User: One tryptophan stands out on nicotinamide-nucleotide adenylyltransferase, an enzyme of NAD synthesis: it sits where a loop of our small three-helix binder settles. Here are the two chains.

Target sequence: MRRALYIGRFQIFHNGHLDVLHTIAGTHDIEGIVIAVGSTQYDHEHKSPIAPWAVNPFTIAERIEMIERSLNGVLYKPWKIWQVPDFHDWDNWYDYIIKNLPEFFCLYSSSARERDFFNLKGKEVRGFPHRFNYNAGSLRLALSAGEDISDKVPPPVMAVLQRIDAAKRIRMLLARDDASINLSEEQL

Starting binder: MSEFEKKVKSMLEDLLEEIDEFEQQAMNDKESAKKIQEMNREIKKLMRSRGLSSEEIVELILKLAQ

Computed backbone of the complex, before any changes:
């Protein structure tokens, strides 16, 4: 099966992510989609040693629910979610993907560094239209500020965000991150 | 805008671009994290060399990041 790999953190699955998946599914030489969700071991209770708390506010279970409920009955080609831990190292991360995920012939990624890295490994990297002026980070900030983001995410995503009180969670993580930065600056 | 503020703004734009890429990655590599830390340190060192207090540094960053 000729599979495309779509990699993301999906720390809010949004309409931009969905649009990329529609683009992939609508591409004639792609028969299936491998959806890799990254940094699976980090969330609001398990901080990455090298990333702020607020970069990983949602558990892997919450992220999978957002994606699965948004895609169920929506895409016209086979897809499956695969979990990829963070290795903080490009080669170890890539080696895990190659060893543990289904074979794929091309990559879709929003990250220029991921695209460059896979290209150096000899994988085909494909572009897609950027139809939206937001990303997961900006949506997390908007949500924490009390803005209505329901028009920027699939309805199942909004349902999960409301159920877990995501706005409150993100505000707590942002405050925790600010405290860490301030302590470091004051020691100078 | 002063030449100092133009330089700080340029450095801040580079730092914010690096942070945005870091947040878009499905994993976070140690080299990118170190680069962000170094860029943050460098911009703050410049501002402190001009005598800015911690409060003035925060205010300038917020002003220029609009």
């Amino acid at each position: 099966m000729r599979r495309a790999l779509y990699i993301g953190r999906f720390q809010i699955f949004h309409n931009g992510h969905l649009d990329v998946l529609h683009t992939i599914a609508g591409t004639h030489d792609i028969e299936g989609i491998v959806i890799a969700v990254g940094s699976t071991q980090y969330d609001h209770e398990h901080k990455s040693p090298i990333a702020p708390w607020a970069v990983n506010p949602f558990t892997i279970a919450e992220r999978i629910e957002m994606i699965e409920r948004s895609l169920n009955g929506v895409l016209y080609k086979p897809w499956k979610i695969w979990q990829v831990p963070d290795f903080h190292d490009w080669d170890n991360w890539y080696d895990y993907i190659i060893k543990n995920l289904p074979e794929f012939f091309c990559l879709y990624s929003s990250s220029a560094r991921e695209r460059d890295f896979f290209n150096l490994k000899g994988k085909e990297v494909r572009g897609f239209p950027h139809r939206f002026n937001y990303n997961a980070g900006s949506l997390r900030l908007a949500l924490s500020a009390g803005e209505d983001i329901s028009d920027k995410v699939p309805p199942p995503v909004m349902a999960v965000l409301q159920r877990i009180d995501a706005a409150k969670r993100i505000r707590m993580l942002l405050a925790r991150d600010d405290a860490s930065i301030n302590l470091s600056e004051e020691q100078l | 805008m002063s030449e100092f503020e133009k330089k700080v703004k340029s450095m801040l734009e580079d730092l914010l671009e690096e942070i945005d890429e870091f947040e878009q990655q499905a994993m976070n590599d140690k080299e990118s994290a170190k680069k962000i830390q170094e860029m943050n340190r460098e911009i703050k060192k410049l501002m402190r060399s001009r005598g800015l207090s911690s409060e003035e540094i925060v205010e300038l960053i917020l002003k220029l990041a609009q």

Which tryptophan is it, and how does the starting design hold the site?

Model: It is the target's W90. In the model, the binder's Q25, M27 and D29, in the loop after helix 1, pack against it. Nearby, E23 on helix 1 forms a salt bridge with the target's R140, and K44 on helix 2 forms one with E185. All of this is computation: the structures are modelled, and each change in binding is predicted, not measured.

User: Start with helix 2. Does the mutant with K to Y at position 30 and R to E at position 48 lose affinity for the target?

Model: No, predicted affinity is about the same, so the starting design remains the working design. K30 lies against the target's H88 and shares a backbone hydrogen bond with it. Y30 keeps both and adds contact with I50. R48 hardly reaches E185, and E48 has no steady partner. The extra aromatic contact brings no visible gain, though the paired edits could mask each other.

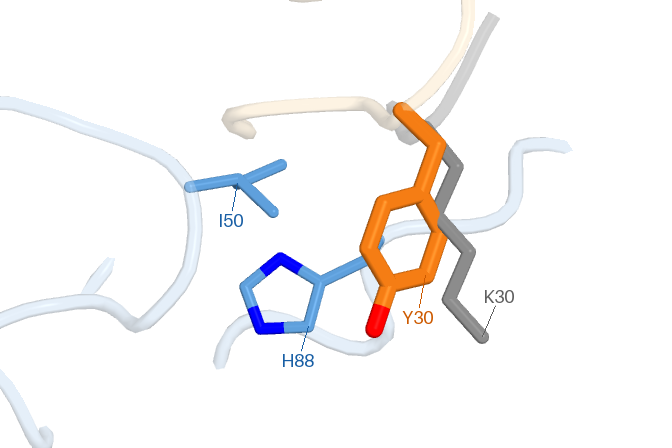
K to Y at position 30, near the target's I50 and H88, with the old side chain gray, the new one orange and the target's residues blue. Dashes in these pictures mark polar contacts in a single prediction; the discussion ignores those that don't recur across predictions.

User: Does combining E to D at position 21 with K to E at position 30 cost us anything in binding?

Model: Yes, binding is predicted to be worse, and the mutant is dropped. On helix 1, E21 hydrogen-bonds to the target's S111 and to the backbone of A112 and R113. The shorter D21 keeps S111 and A112 but loses R113. At position 30, E gives up the H88 contacts and rests on I50 instead. D's shorter reach may matter, but the two edits aren't separated.

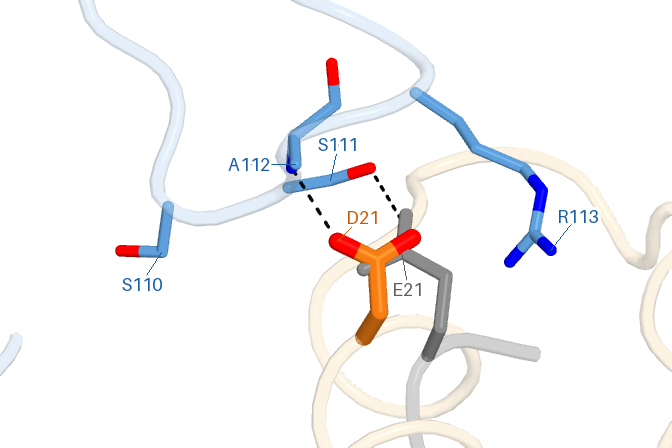
E to D at position 21, near the target's S110, S111, A112 and R113.

User: Tell me whether the F to Y mutant at position 22 loses or gains affinity relative to the working design.

Model: It loses affinity, by the prediction, and isn't kept. F22, near the end of helix 1, packs on the target's A51. Y22 touches R9 and V55 instead, the pose shifts, and nearby D20 loses its hydrogen bond to N135. Perhaps the added polar hydroxyl suits this spot poorly.

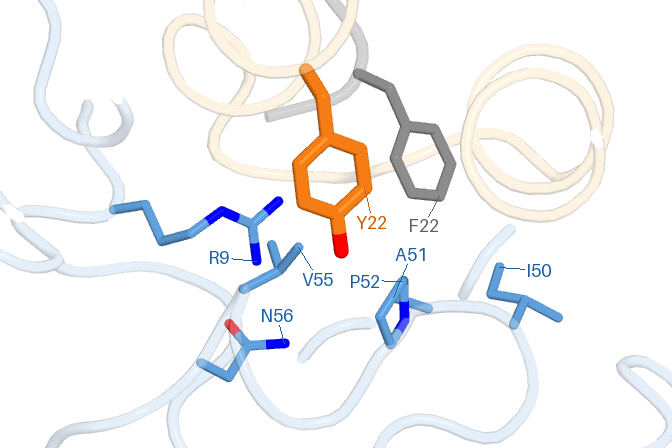
F to Y at position 22, near the target's R9, I50, A51, P52, V55 and N56.

User: After the A to Y edit at position 26, is binding to the target going down?

Model: Yes, far down in the prediction, so the working design stays. A26 is a small loop residue that packs on the target's G8 and makes backbone hydrogen bonds to S39 and E114. With Y26, the model finds no placement it can trust, so there are no new contacts to read. A likely reason is that the bulky ring doesn't fit where A does.

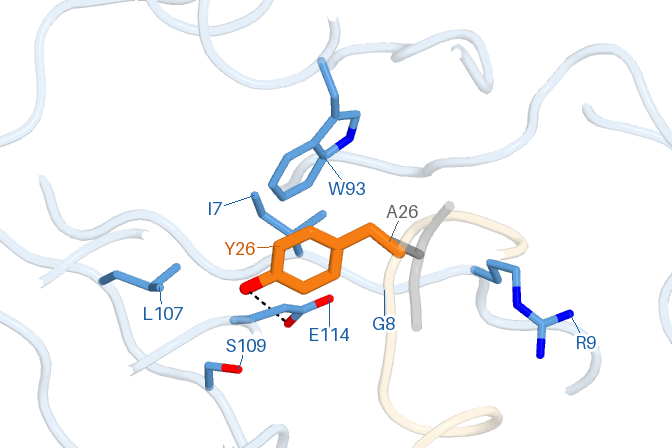
A to Y at position 26, near the target's I7, G8, R9, W93, L107, S109 and E114.

User: Does the mutant with Q to S at position 25 and A to G at position 26 lose affinity?

Model: No, it is predicted to gain affinity, and it becomes the working design. Q25 packs on W90 and hydrogen-bonds to R113; S25 gives those up, bonds to E114 and keeps its backbone bond to R9. G26 keeps the backbone bonds to S39 and E114 and adds one to W93. The pose also shifts, bringing L16 onto L141. Smaller side chains may let the loop settle better, but the gain can't be assigned to either edit.

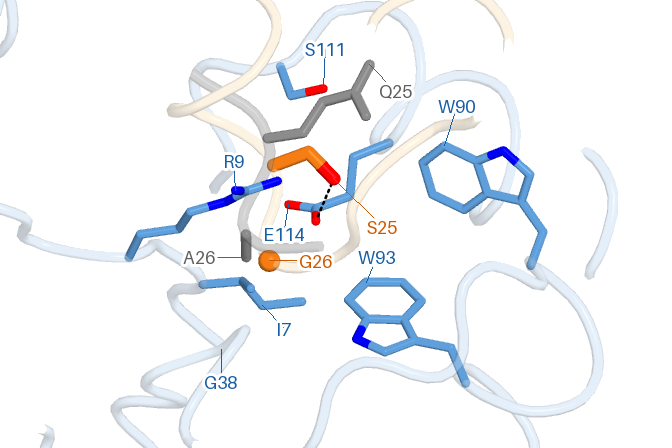
Q to S at position 25 and A to G at position 26, near the target's I7, R9, G38, W90, W93, S111 and E114.

User: On helix 3, does V to E at position 58 cost us anything in binding?

Model: Yes, the prediction is worse, and V stays. V58 packs on the target's L174 and A175, while E58 finds no steady contact. The pose shifts too, and L16 leaves L141. A charged side chain is probably a poor match for these greasy neighbors.

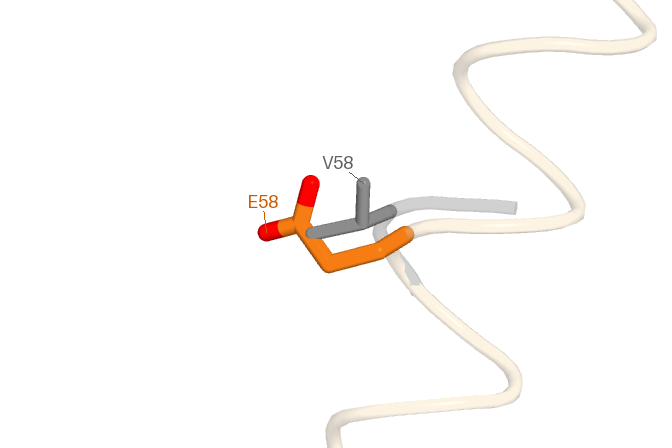
V to E at position 58, with the old binder laid onto the new pose and no target residue close enough to be drawn.

User: Back in the loop, tell me whether M to P at position 27 loses or gains affinity relative to the working design.

Model: It loses a great deal of predicted affinity and is rejected. M27 packs on the target's H88, D89, W90 and W93, and its backbone hydrogen-bonds to R9. P27 still touches all four residues but loses the R9 bond. That fits proline's chemistry: its backbone lacks the N–H that other residues have.

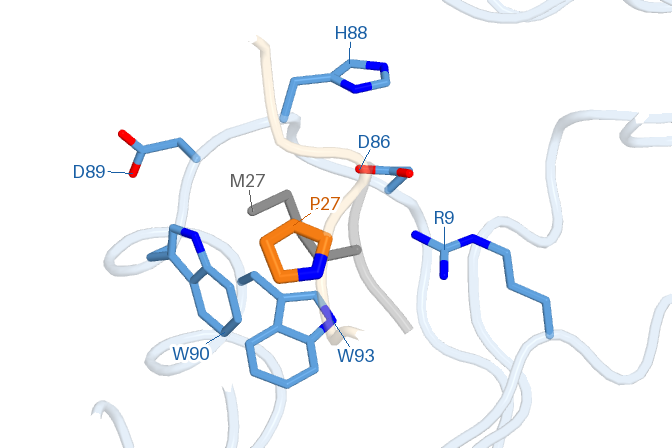
M to P at position 27, near the target's R9, D86, H88, D89, W90 and W93.

User: After the L to Q edit at position 62, is binding going down?

Model: Yes, it is predicted to be worse, and L62 remains. From helix 3, L62 packs on the target's L141, S144, A145 and R171; Q62 holds none of them steadily. Swapping a greasy side chain for a polar one is the likely problem.

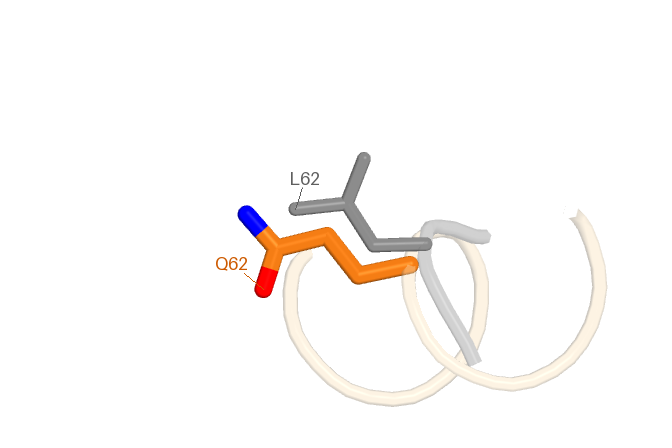
L to Q at position 62, with the old binder laid onto the new pose and no target residue close enough to be drawn.

User: Does the E to H mutant at position 23 lose affinity?

Model: Yes, a large loss is predicted, so E23 stays. On helix 1, E23 packs on the target's V55 and forms a salt bridge with R140. H23 keeps V55 but not the salt bridge, presumably because it can't supply the negative charge.

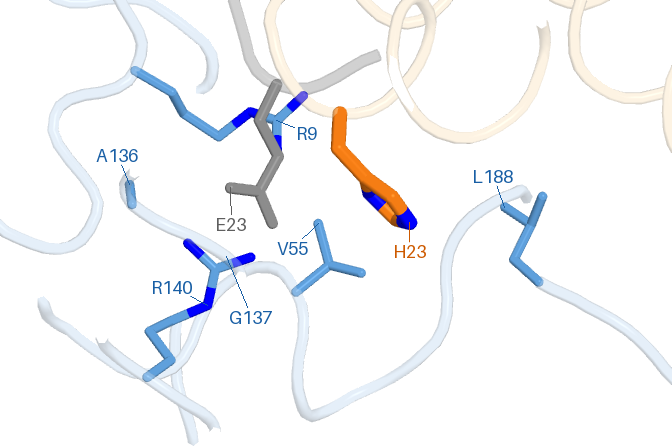
E to H at position 23, near the target's R9, V55, A136, G137, R140 and L188.

User: Position 58 again: does V to F cost us anything in binding?

Model: Yes, a large predicted loss, and V stays once more. F is greasy, yet F58 has no steady contact where V58 packs on L174 and A175. Since E also fares worse here, greasiness alone isn't enough; F may simply be too big.

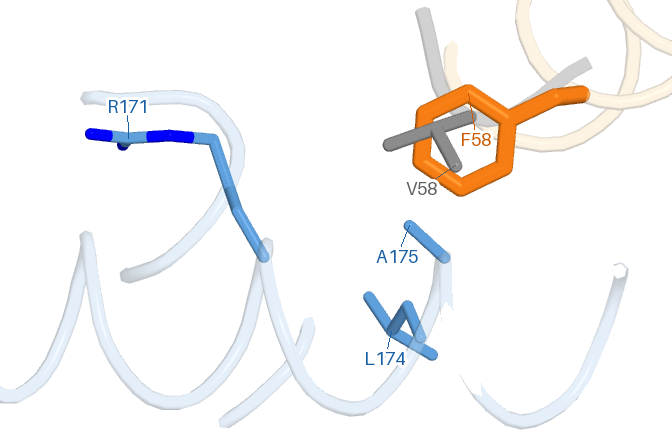
V to F at position 58, near the target's R171, L174 and A175.

User: Tell me whether S to A at position 32, early in helix 2, loses or gains affinity.

Model: Neither; the prediction is about level, and the working design is unchanged. S32 hydrogen-bonds to the target's R113, and A32 scarcely meets it. D29 now packs on R113, which may make up for the lost bond.

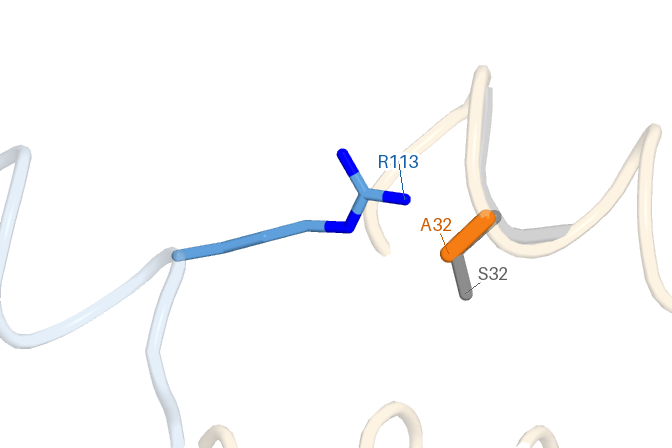
S to A at position 32, near the target's R113.

User: After the paired edits A to P at position 33 and K to Y at position 45, is binding going down?

Model: Yes, far down in the prediction, and neither edit is carried forward. Both sit on helix 2. A33 and P33 alike pack on the target's I50, and position 45 has no steady contact before or after. So the direct contacts don't explain the loss. Proline tends to disrupt helices, which makes it a suspect, but the pair isn't separated.

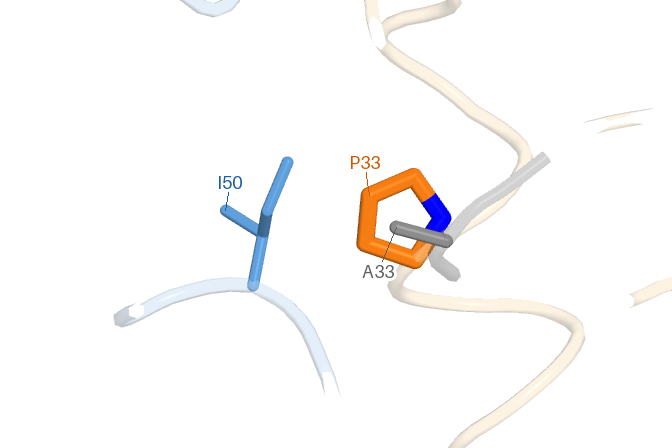
A to P at position 33, near the target's I50.

User: Does the S to T mutant at position 25 lose affinity?

Model: No, predicted affinity is about the same, and S25 stays. T25 keeps the loop's backbone bond to R9. It packs on W90 and E114, but the hydrogen bond S25 makes to E114 is gone. One contact may simply offset the other.

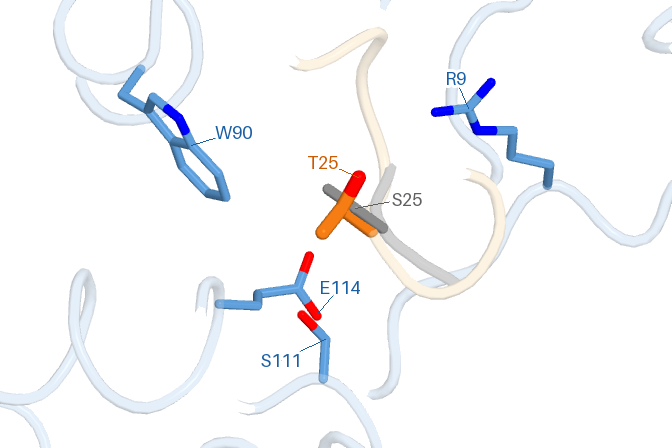
S to T at position 25, near the target's R9, W90, S111 and E114.

User: Does S to T at position 54, on helix 3, cost us anything in binding?

Model: No, binding is predicted to improve, and T54 joins the working design. S54 hydrogen-bonds to the target's D178. T54 keeps that bond and also packs on D178 and A175, probably thanks to its extra methyl group.

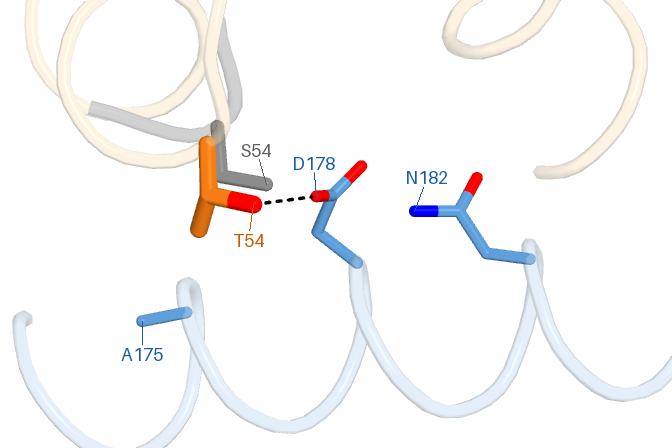
S to T at position 54, near the target's A175, D178 and N182.

User: Tell me whether K to Y at position 44 loses or gains affinity relative to the working design.

Model: It gains predicted affinity and is carried forward. K44, late in helix 2, now packs only on the target's I181, its starting salt bridge with E185 having gone. Y44 packs on D177, D178 and I181 and hydrogen-bonds to the backbone of L174. A broad ring with a polar hydroxyl plausibly suits this mixed surface.

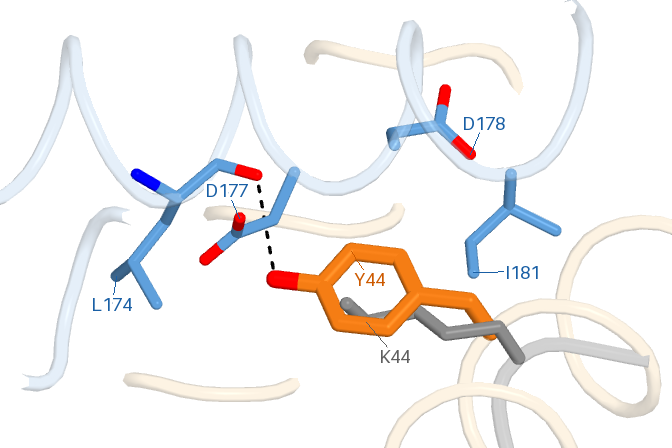
K to Y at position 44, near the target's L174, D177, D178 and I181.

User: After the R to G edit at position 41, is binding going down?

Model: No, it stays about level in the prediction, and R41 is kept. R41 packs on the target's I181, which G41 hardly meets. K45 moves onto I181 instead, perhaps covering the loss.

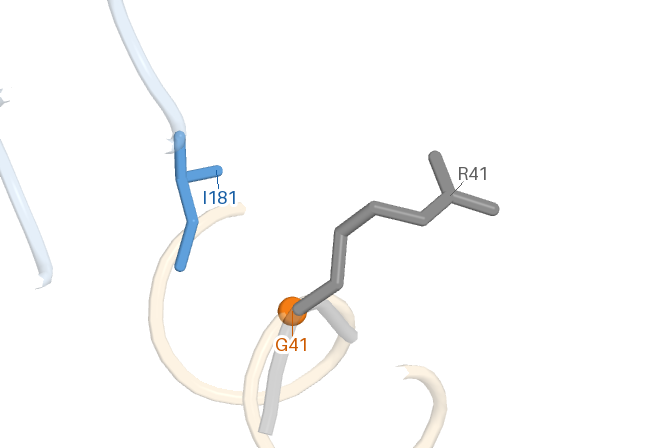
R to G at position 41, near the target's I181.

User: Which design is the overall best, then?

Model: The one with S25, G26, Y44 and T54, predicted to bind far better than the start.

Final binder: MSEFEKKVKSMLEDLLEEIDEFEQSGMNDKESAKKIQEMNREIYKLMRSRGLSTEEIVELILKLAQ

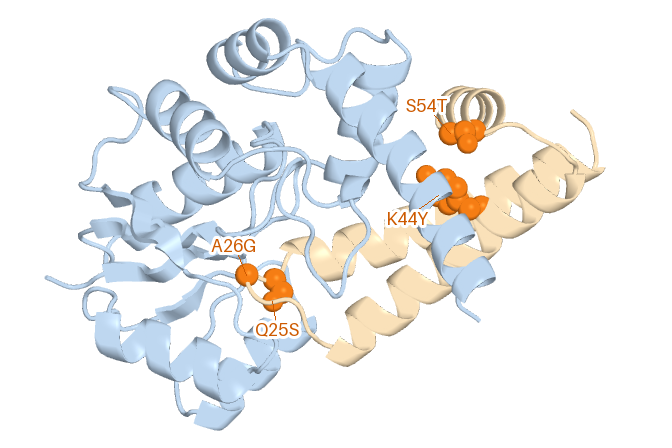
The whole final complex, with the target pale blue, the binder pale orange and the side chains that differ from the start as orange spheres.

User: So what does this target want from a binder?

Model: The predictions favor a compact loop beside W90. Position 26 wants a very small residue: Y fares far worse there, and G appears in a gain shared with S25. Position 25 accepts S or T. M27 should keep both its packing on the tryptophans and its backbone bond to R9, so avoid proline.

On helix 1, favor a negative charge at 23 to meet R140, and F rather than Y at 22. E21 looks worth keeping, though D was tried only alongside another edit.

On helix 3, position 58 favors V, with both charge and a large ring predicted to hurt, and 62 favors greasy L over polar Q. T at 54 pairs a hydrogen bond to D178 with extra packing.

On helix 2, Y at 44 is favored for its contacts around I181. Positions 32 and 41 look forgiving, at least to the single edits tried. Proline at 33 is best avoided, with the caution that it was never tested alone.